# Nanobody variants against a cyanobacterial helix-turn-helix protein

The surface covered by this nanobody was a mostly helical face of a helix-turn-helix protein from Cyanobacteriota. Alanines and larger nonpolar side chains made up much of it, with several charged residues alongside.

Target sequence: MGRAGKALKQVLENYDISQNKLAVALGVRRSVVYRWYHELTDPTAETVAEIATALKSINPEAAAEFIRLYVGDFL

Starting nanobody: EVQLVESGGGLVQPGGSLTLSCAASGFWFSDYFMAWYRQAPGKKRELVAYITANGADGYMKSVKGRFTISRDNAKNSVYLQMNSLRAEDTAVYYCAAAHIAIREGYWGQGTLVTVSS

Backbone model:
Amino acid sequence: MGRAGKALKQVLENYDISQNKLAVALGVRRSVVYRWYHELTDPTAETVAEIATALKSINPEAAAEFIRLYVGDFL
Amino acid sequence: EVQLVESGGGLVQPGGSLTLSCAASGFWFSDYFMAWYRQAPGKKRELVAYITANGADGYMKSVKGRFTISRDNAKNSVYLQMNSLRAEDTAVYYCAAAHIAIREGYWGQGTLVTVSS
Repeated sequence: MGRAGKALKQVLENYDISQNKLAVALGVRRSVVYRWYHELTDPTAETVAEIATALKSINPEAAAEFIRLYVGDFL
Repeated sequence: EVQLVESGGGLVQPGGSLTLSCAASGFWFSDYFMAWYRQAPGKKRELVAYITANGADGYMKSVKGRFTISRDNAKNSVYLQMNSLRAEDTAVYYCAAAHIAIREGYWGQGTLVTVSS
């Protein structure tokens, strides 16, 4: 558990995207993103797609990088 | 038995177009995240484009606007339309399938795309 947080942390830092900005794009409370970021929980598979879509709305390169890191980890 | 079979690679001149296809079997295709990766000589394999199970797509920066990924769940197939090809697009292109929830992934054998005069 916490695998999405590792990928998400790297992406948010590299693309200068705040946790709050992602939370707003997703329509969730900041605490939801905080728990992923700090590896306290992992998102569901459906939520991973929603995260990618939200990141794409902010910076398409960030979305592609998140997918590469999180999905690529087990390919 | 899971299989991903790529086709459509070949030799093309700069500015040309190709369509890659990937036929999938042996798993519940509509549940899978699908992607195209490529590997140029001397380089690591890199993500080119992805398409989620619900149809949301994304692209690496260098191919955005030139490449289009699509899927046809009725035919268990994913496609990569490549336009305005450049020499730097030369690579072996791989189809990949990933089930996010159970963290299972599969690769095809690859299809060679060469962009040269």

The structures and binding effects described here may be plausible, but all were computed and none measured. Residues are numbered sequentially along each chain, without an antibody numbering scheme.

At the start, all three of the binder's variable loops met the target. Phe33 in CDR1 lay against target Ile67 and Val71. CDR2 reached target Ala49, Lys56, Ala64 and Ile67, while CDR3 covered Arg3, Ala45, Val48, Val71, Asp73 and Phe74. The framework added contacts with target Glu61, Ile67, Arg68 and Leu75. Each step was built on, and compared with, the best design so far, called the incumbent.

Step 1. Arg103Met/Tyr106Leu, both in CDR3, was predicted to weaken binding greatly. Binder Arg103 had formed a salt bridge with target Asp73 and rested against Phe74 and the like-charged Arg3, whereas binder Tyr106 only grazed target Leu75. The variant could not be placed reliably on the target. Losing the salt bridge was a likely cause, though the pair left the blame unassigned.

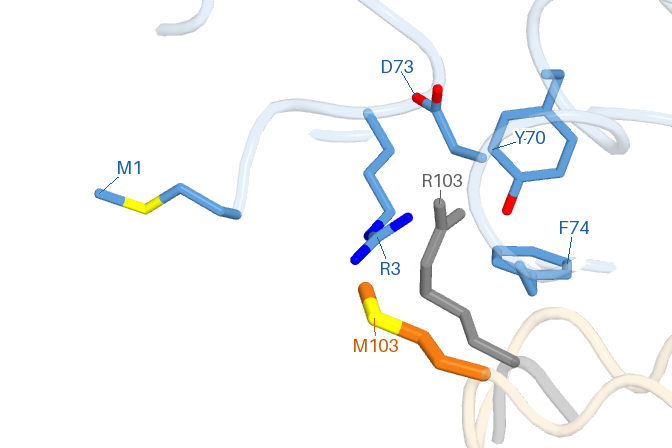
Arg103Met near target Arg3, Asp73 and Phe74, with the old side chain in gray, the new one in orange and target residues in blue. Only one of the repeated predictions is pictured each time, with dashes for its possible hydrogen bonds; the discussion ignores those that don't recur across predictions.

Step 2. His99Val/Gly105Met, also in CDR3, came out far behind in the prediction. Both original residues had brushed target Phe74, and Gly105 also skimmed target Leu75. No dependable binding arrangement emerged, and such faint contacts did not explain why. Glycine permits backbone shapes that other residues resist, so the loop's conformation may have suffered.

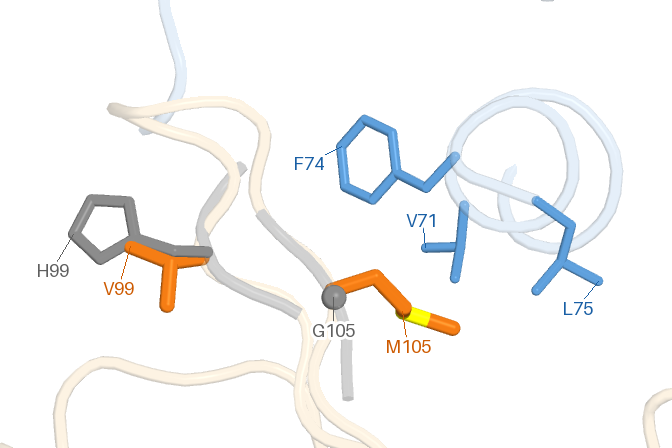
His99Val/Gly105Met with target Val71, Phe74 and Leu75.

Step 3. Arg103Tyr, on its own, was predicted to weaken binding. An aromatic ring could in principle suit target Phe74, but it could not replace arginine's charge pairing with target Asp73. That explanation remained an inference, since the modelled complex was too uncertain to show what the tyrosine touched.

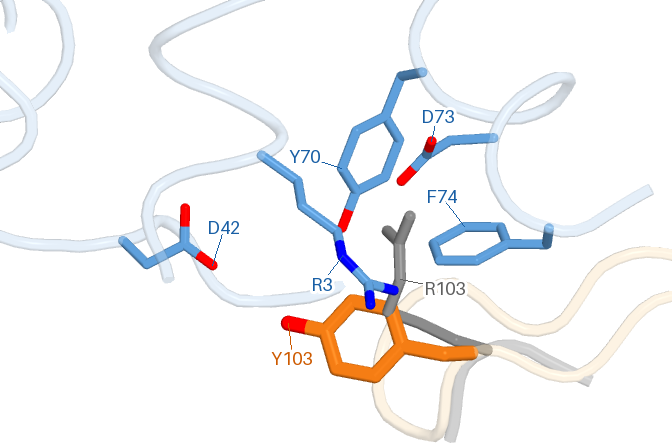
Arg103Tyr among target Arg3, Tyr70, Asp73 and Phe74.

Step 4. His99Asn/Ala101Ser came out ahead in the prediction and became the incumbent. Before and after, these CDR3 positions made only glancing contact, 99 with target Phe74 and 101 with target Ala45. Between them, binder Ile100 lost its packing against Phe74. The contacts did not account for the gain. Small polar side chains may have suited the loop, but neither change could be credited separately.

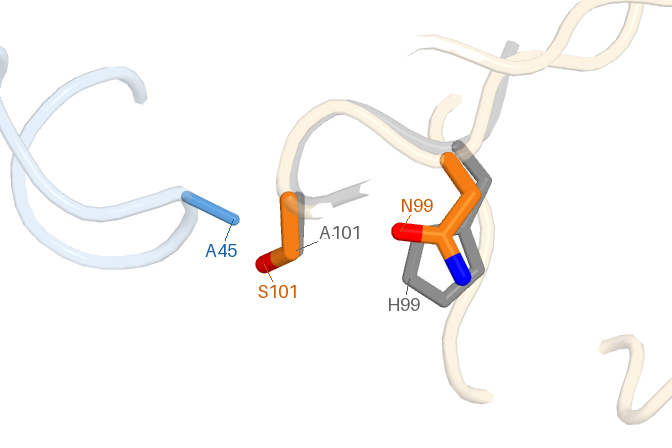
His99Asn/Ala101Ser with target Ala45.

Step 5. Arg103Tyr, now made on the new incumbent, fell far behind in the prediction. The arginine had kept its contacts with target Arg3, Asp73 and Phe74, and with tyrosine the nanobody again had no well-defined placement. Revising the nearby loop residues had apparently done nothing to make the arginine dispensable.

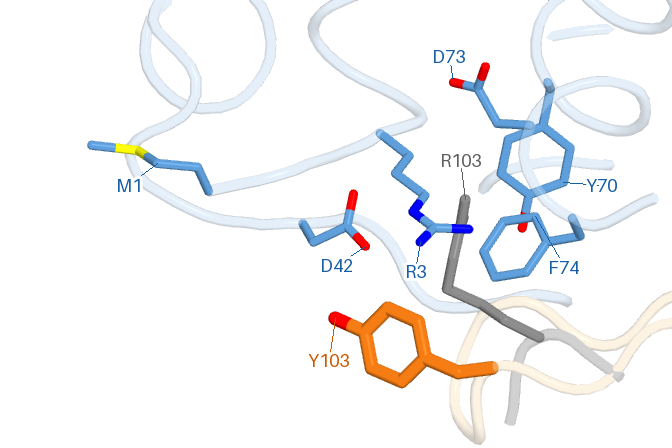
Arg103Tyr beside target Met1, Arg3, Asp42, Tyr70, Asp73 and Phe74.

Step 6. Thr52Lys in CDR2 was predicted to weaken binding sharply. The threonine had sat against target Ala49, and the lysine variant gave no trustworthy complex. Burying a charge is costly without an opposite charge to meet it, so lysine was probably a poor match for this largely nonpolar patch.

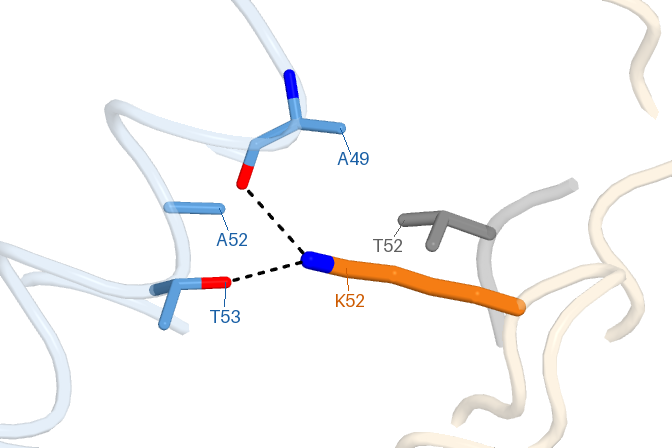
Thr52Lys with target Ala49, Ala52 and Thr53.

Step 7. With Arg103Val, the design came out far behind in the prediction. Its position on the target was uncertain. Short, branched and neutral, valine presumably offered neither arginine's reach toward target Phe74 nor its attraction to target Asp73.

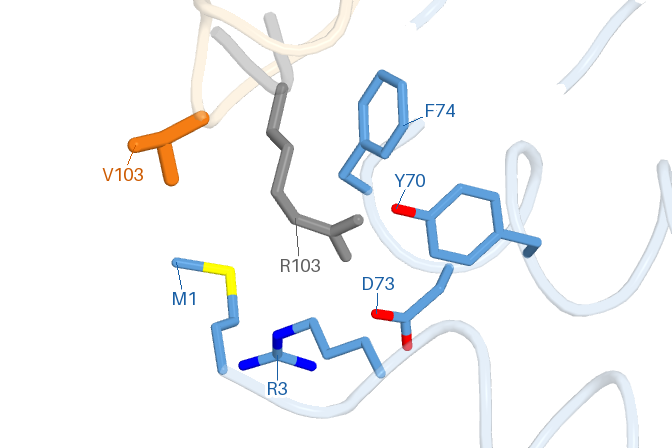
Arg103Val, laid onto the incumbent's pose, near target Arg3, Asp73 and Phe74.

Step 8. Phe33His/Ser101Asn, spanning CDR1 and CDR3, was predicted to weaken binding by a wide margin. Binder Phe33 had covered target Ile67 and Val71, while Ser101 scarcely met target Ala45. The new contacts could not be read with confidence. A polar histidine facing two hydrophobic side chains was a reasonable suspect, although the asparagine could have contributed.

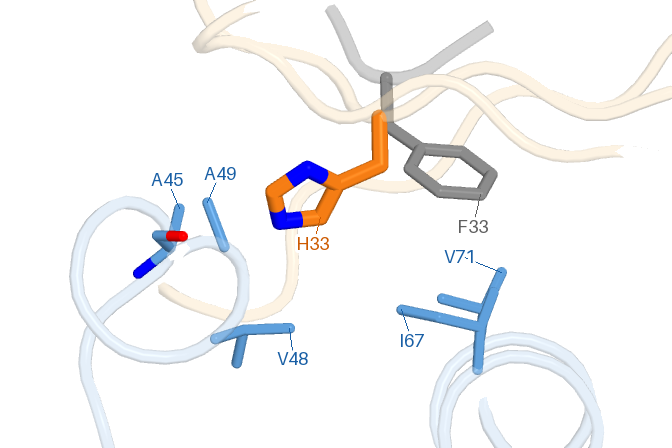
Phe33His with target Ala45, Val48, Ala49, Ile67 and Val71.

Step 9. Ser101Gly came out behind in the prediction. Like serine, glycine only grazed target Ala45, and neighbouring binder Ile100 actually gained packing against target Tyr70 and Phe74. The contacts therefore left the setback unexplained. One possibility was that glycine loosened CDR3, making the loop more costly to hold in place.

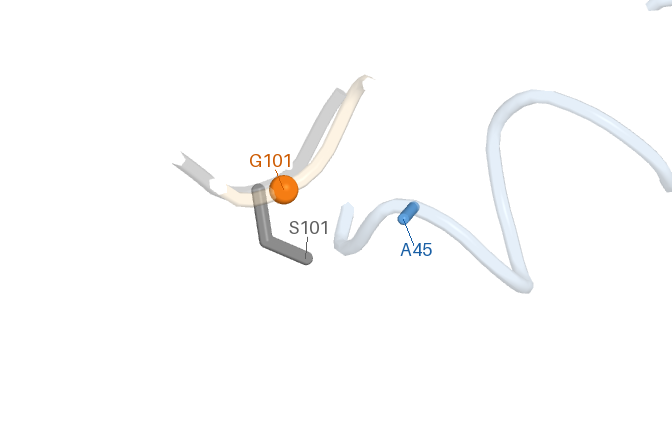
Ser101Gly next to target Ala45.

Step 10. Arg103Met, this time alone, was predicted to weaken binding severely. As in step 1, no reliable complex was found, so the change at binder position 106 was not needed for that result. Methionine is long and flexible like arginine but uncharged. Taken with tyrosine and valine, it suggested that pairing with target Asp73 outweighed any repulsion from target Arg3.

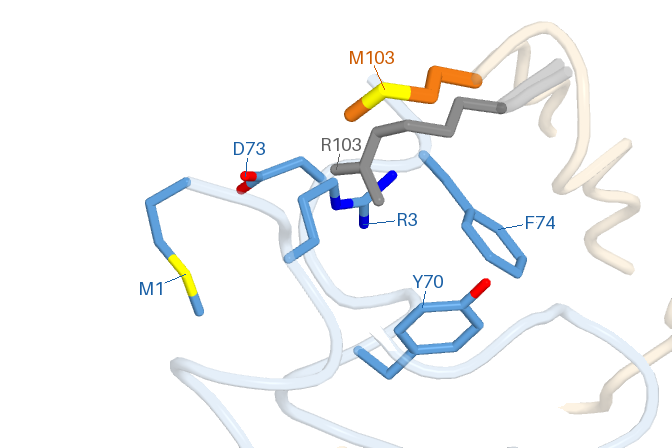
Arg103Met among target Met1, Arg3, Tyr70, Asp73 and Phe74.

Step 11. The prediction put Phe33Leu/Ile100Ser behind the incumbent. Leucine preserved the CDR1 contacts with target Ile67 and Val71. In CDR3, Ile100 had packed against target Val48, Val71 and Ala45, whereas serine lay against Tyr70 and Phe74 and hydrogen-bonded to Tyr70. Binder Ala98 picked up target Val71, and binder Ser101 bonded to the backbone of Ala45, but framework Tyr37 lost target Leu75. The new hydrogen bonds may not have repaid the lost hydrophobic packing, though the leucine's share was unknown.

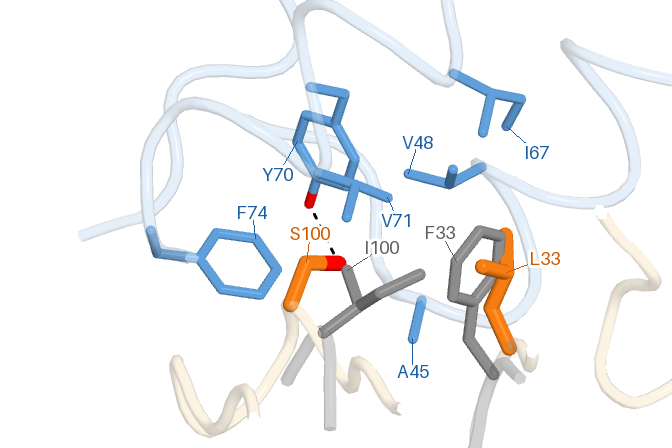
Phe33Leu/Ile100Ser with target Ala45, Val48, Ile67, Tyr70, Val71 and Phe74.

Step 12. Ala97Thr/Ile100Met, both in CDR3, came out far behind in the prediction. Ala97 had been in marginal contact with target Leu75, and Ile100 had fitted against target Ala45, Val48 and Val71. The variant settled into no convincing position. Methionine kept the nonpolar character, so its different shape, the extra bulk of threonine, or both may have been responsible.

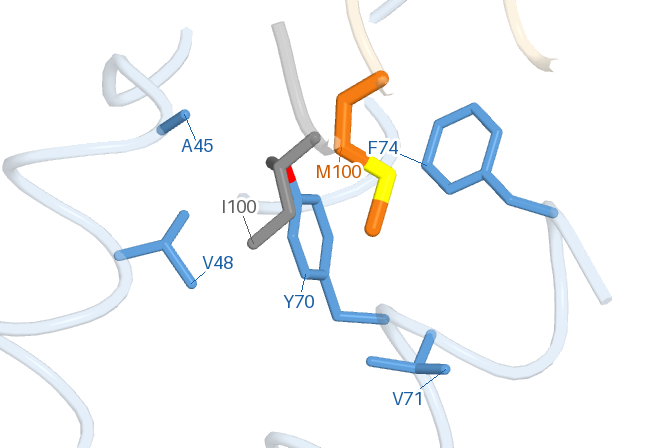
Ile100Met near target Ala45, Val48, Tyr70, Val71 and Phe74.

Step 13. Ala53Gln in CDR2 was predicted to strengthen binding and was carried forward. Alanine had made no consistent contact with the target, while the longer glutamine just reached target Ala45 and Ala49. It may have extended the covered surface while leaving its amide in water, but contacts this light offered only a partial explanation.

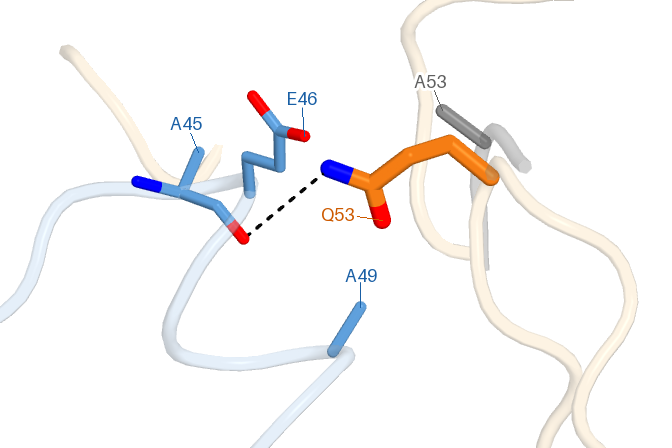
Ala53Gln with target Ala45, Glu46 and Ala49.

Step 14. Thr52Phe came out far ahead in the prediction and joined the incumbent. Where threonine had packed only against target Ala49, the ring met Val48, Ala49, Ala52 and Ile67. Nearby, binder Leu47 regained a contact with target Ile67 that it had made in the starting design, and binder Tyr50 lost target Ala64. Phenylalanine appeared to fill a hydrophobic space that threonine had left open, which suggested that lysine's trouble here had been charge more than size.

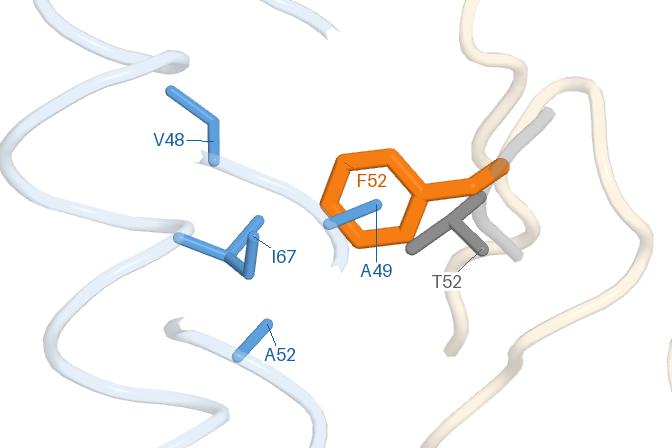
Thr52Phe with target Val48, Ala49, Ala52 and Ile67.

Step 15. Ile100Val was predicted to weaken binding. Although only one carbon smaller, valine gave up target Ala45, Val48 and Val71 for Tyr70 and Phe74. The effects spread along CDR3: binder Ala98 lost target Phe74, and binder Arg103 lost both its contact with target Arg3 and its salt bridge to Asp73. Isoleucine's fit may thus have helped position the rest of the loop.

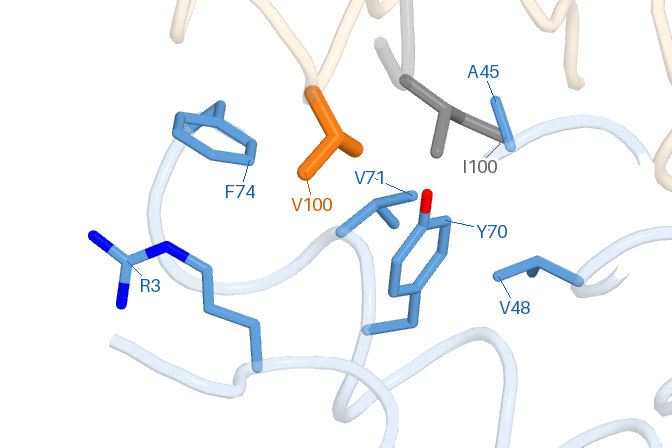
Ile100Val among target Arg3, Ala45, Val48, Tyr70, Val71 and Phe74.

Step 16. Ser101Arg came out about level in the prediction, and the incumbent stayed. Arginine brushed target Ala45 just as serine had. Tolerance of so large a side chain suggested that this CDR3 position faced mostly toward solvent, consistent with glycine's penalty having arisen in the backbone.

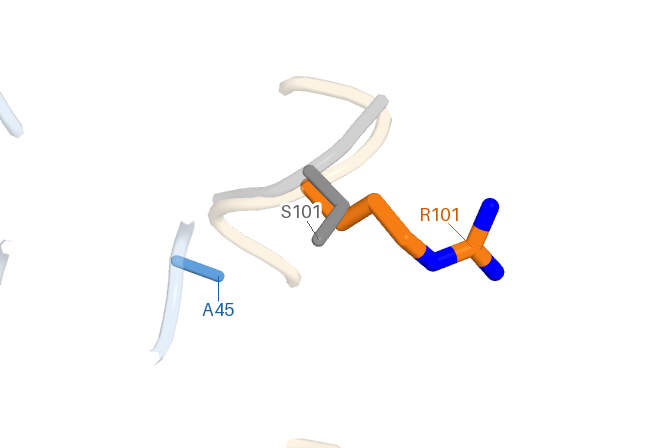
Ser101Arg beside target Ala45.

The best design was the one from step 14, carrying Thr52Phe/Ala53Gln/His99Asn/Ala101Ser. It came out far ahead of the starting nanobody in the prediction, and its interface was modelled with confidence.

Final nanobody: EVQLVESGGGLVQPGGSLTLSCAASGFWFSDYFMAWYRQAPGKKRELVAYIFQNGADGYMKSVKGRFTISRDNAKNSVYLQMNSLRAEDTAVYYCAAANISIREGYWGQGTLVTVSS

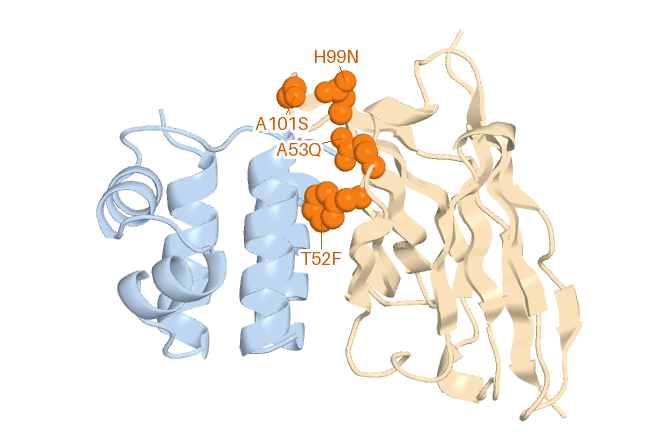
The whole final complex, with the target in pale blue, the binder in pale orange and the side chains that differ from the start as orange spheres.

Against this target, the predictions favored close nonpolar packing across the helical face. At binder position 52, that meant a phenylalanine spanning target Val48, Ala49, Ala52 and Ile67. Binder Phe33 and Ile100 continued the patch over target Ile67, Val71, Val48 and Ala45, although Phe33 was never changed alone. Around them, binder Leu47 and Tyr50 met target Ile67, binder Ala98 met target Phe74, and binder Tyr37, Ala96 and Trp107 met target Leu75. Binder Asp57 paired with target Lys56, and binder Lys61 lay against target Glu61. None of these surrounding positions was varied, so their importance went untested.

The predictions also favored arginine at binder position 103, within reach of target Asp73, along with glutamine at 53 and the pair of asparagine at 99 and serine at 101. They argued against neutral replacements for Arg103, lysine at 52, a shorter side chain at 100 and glycine at 101.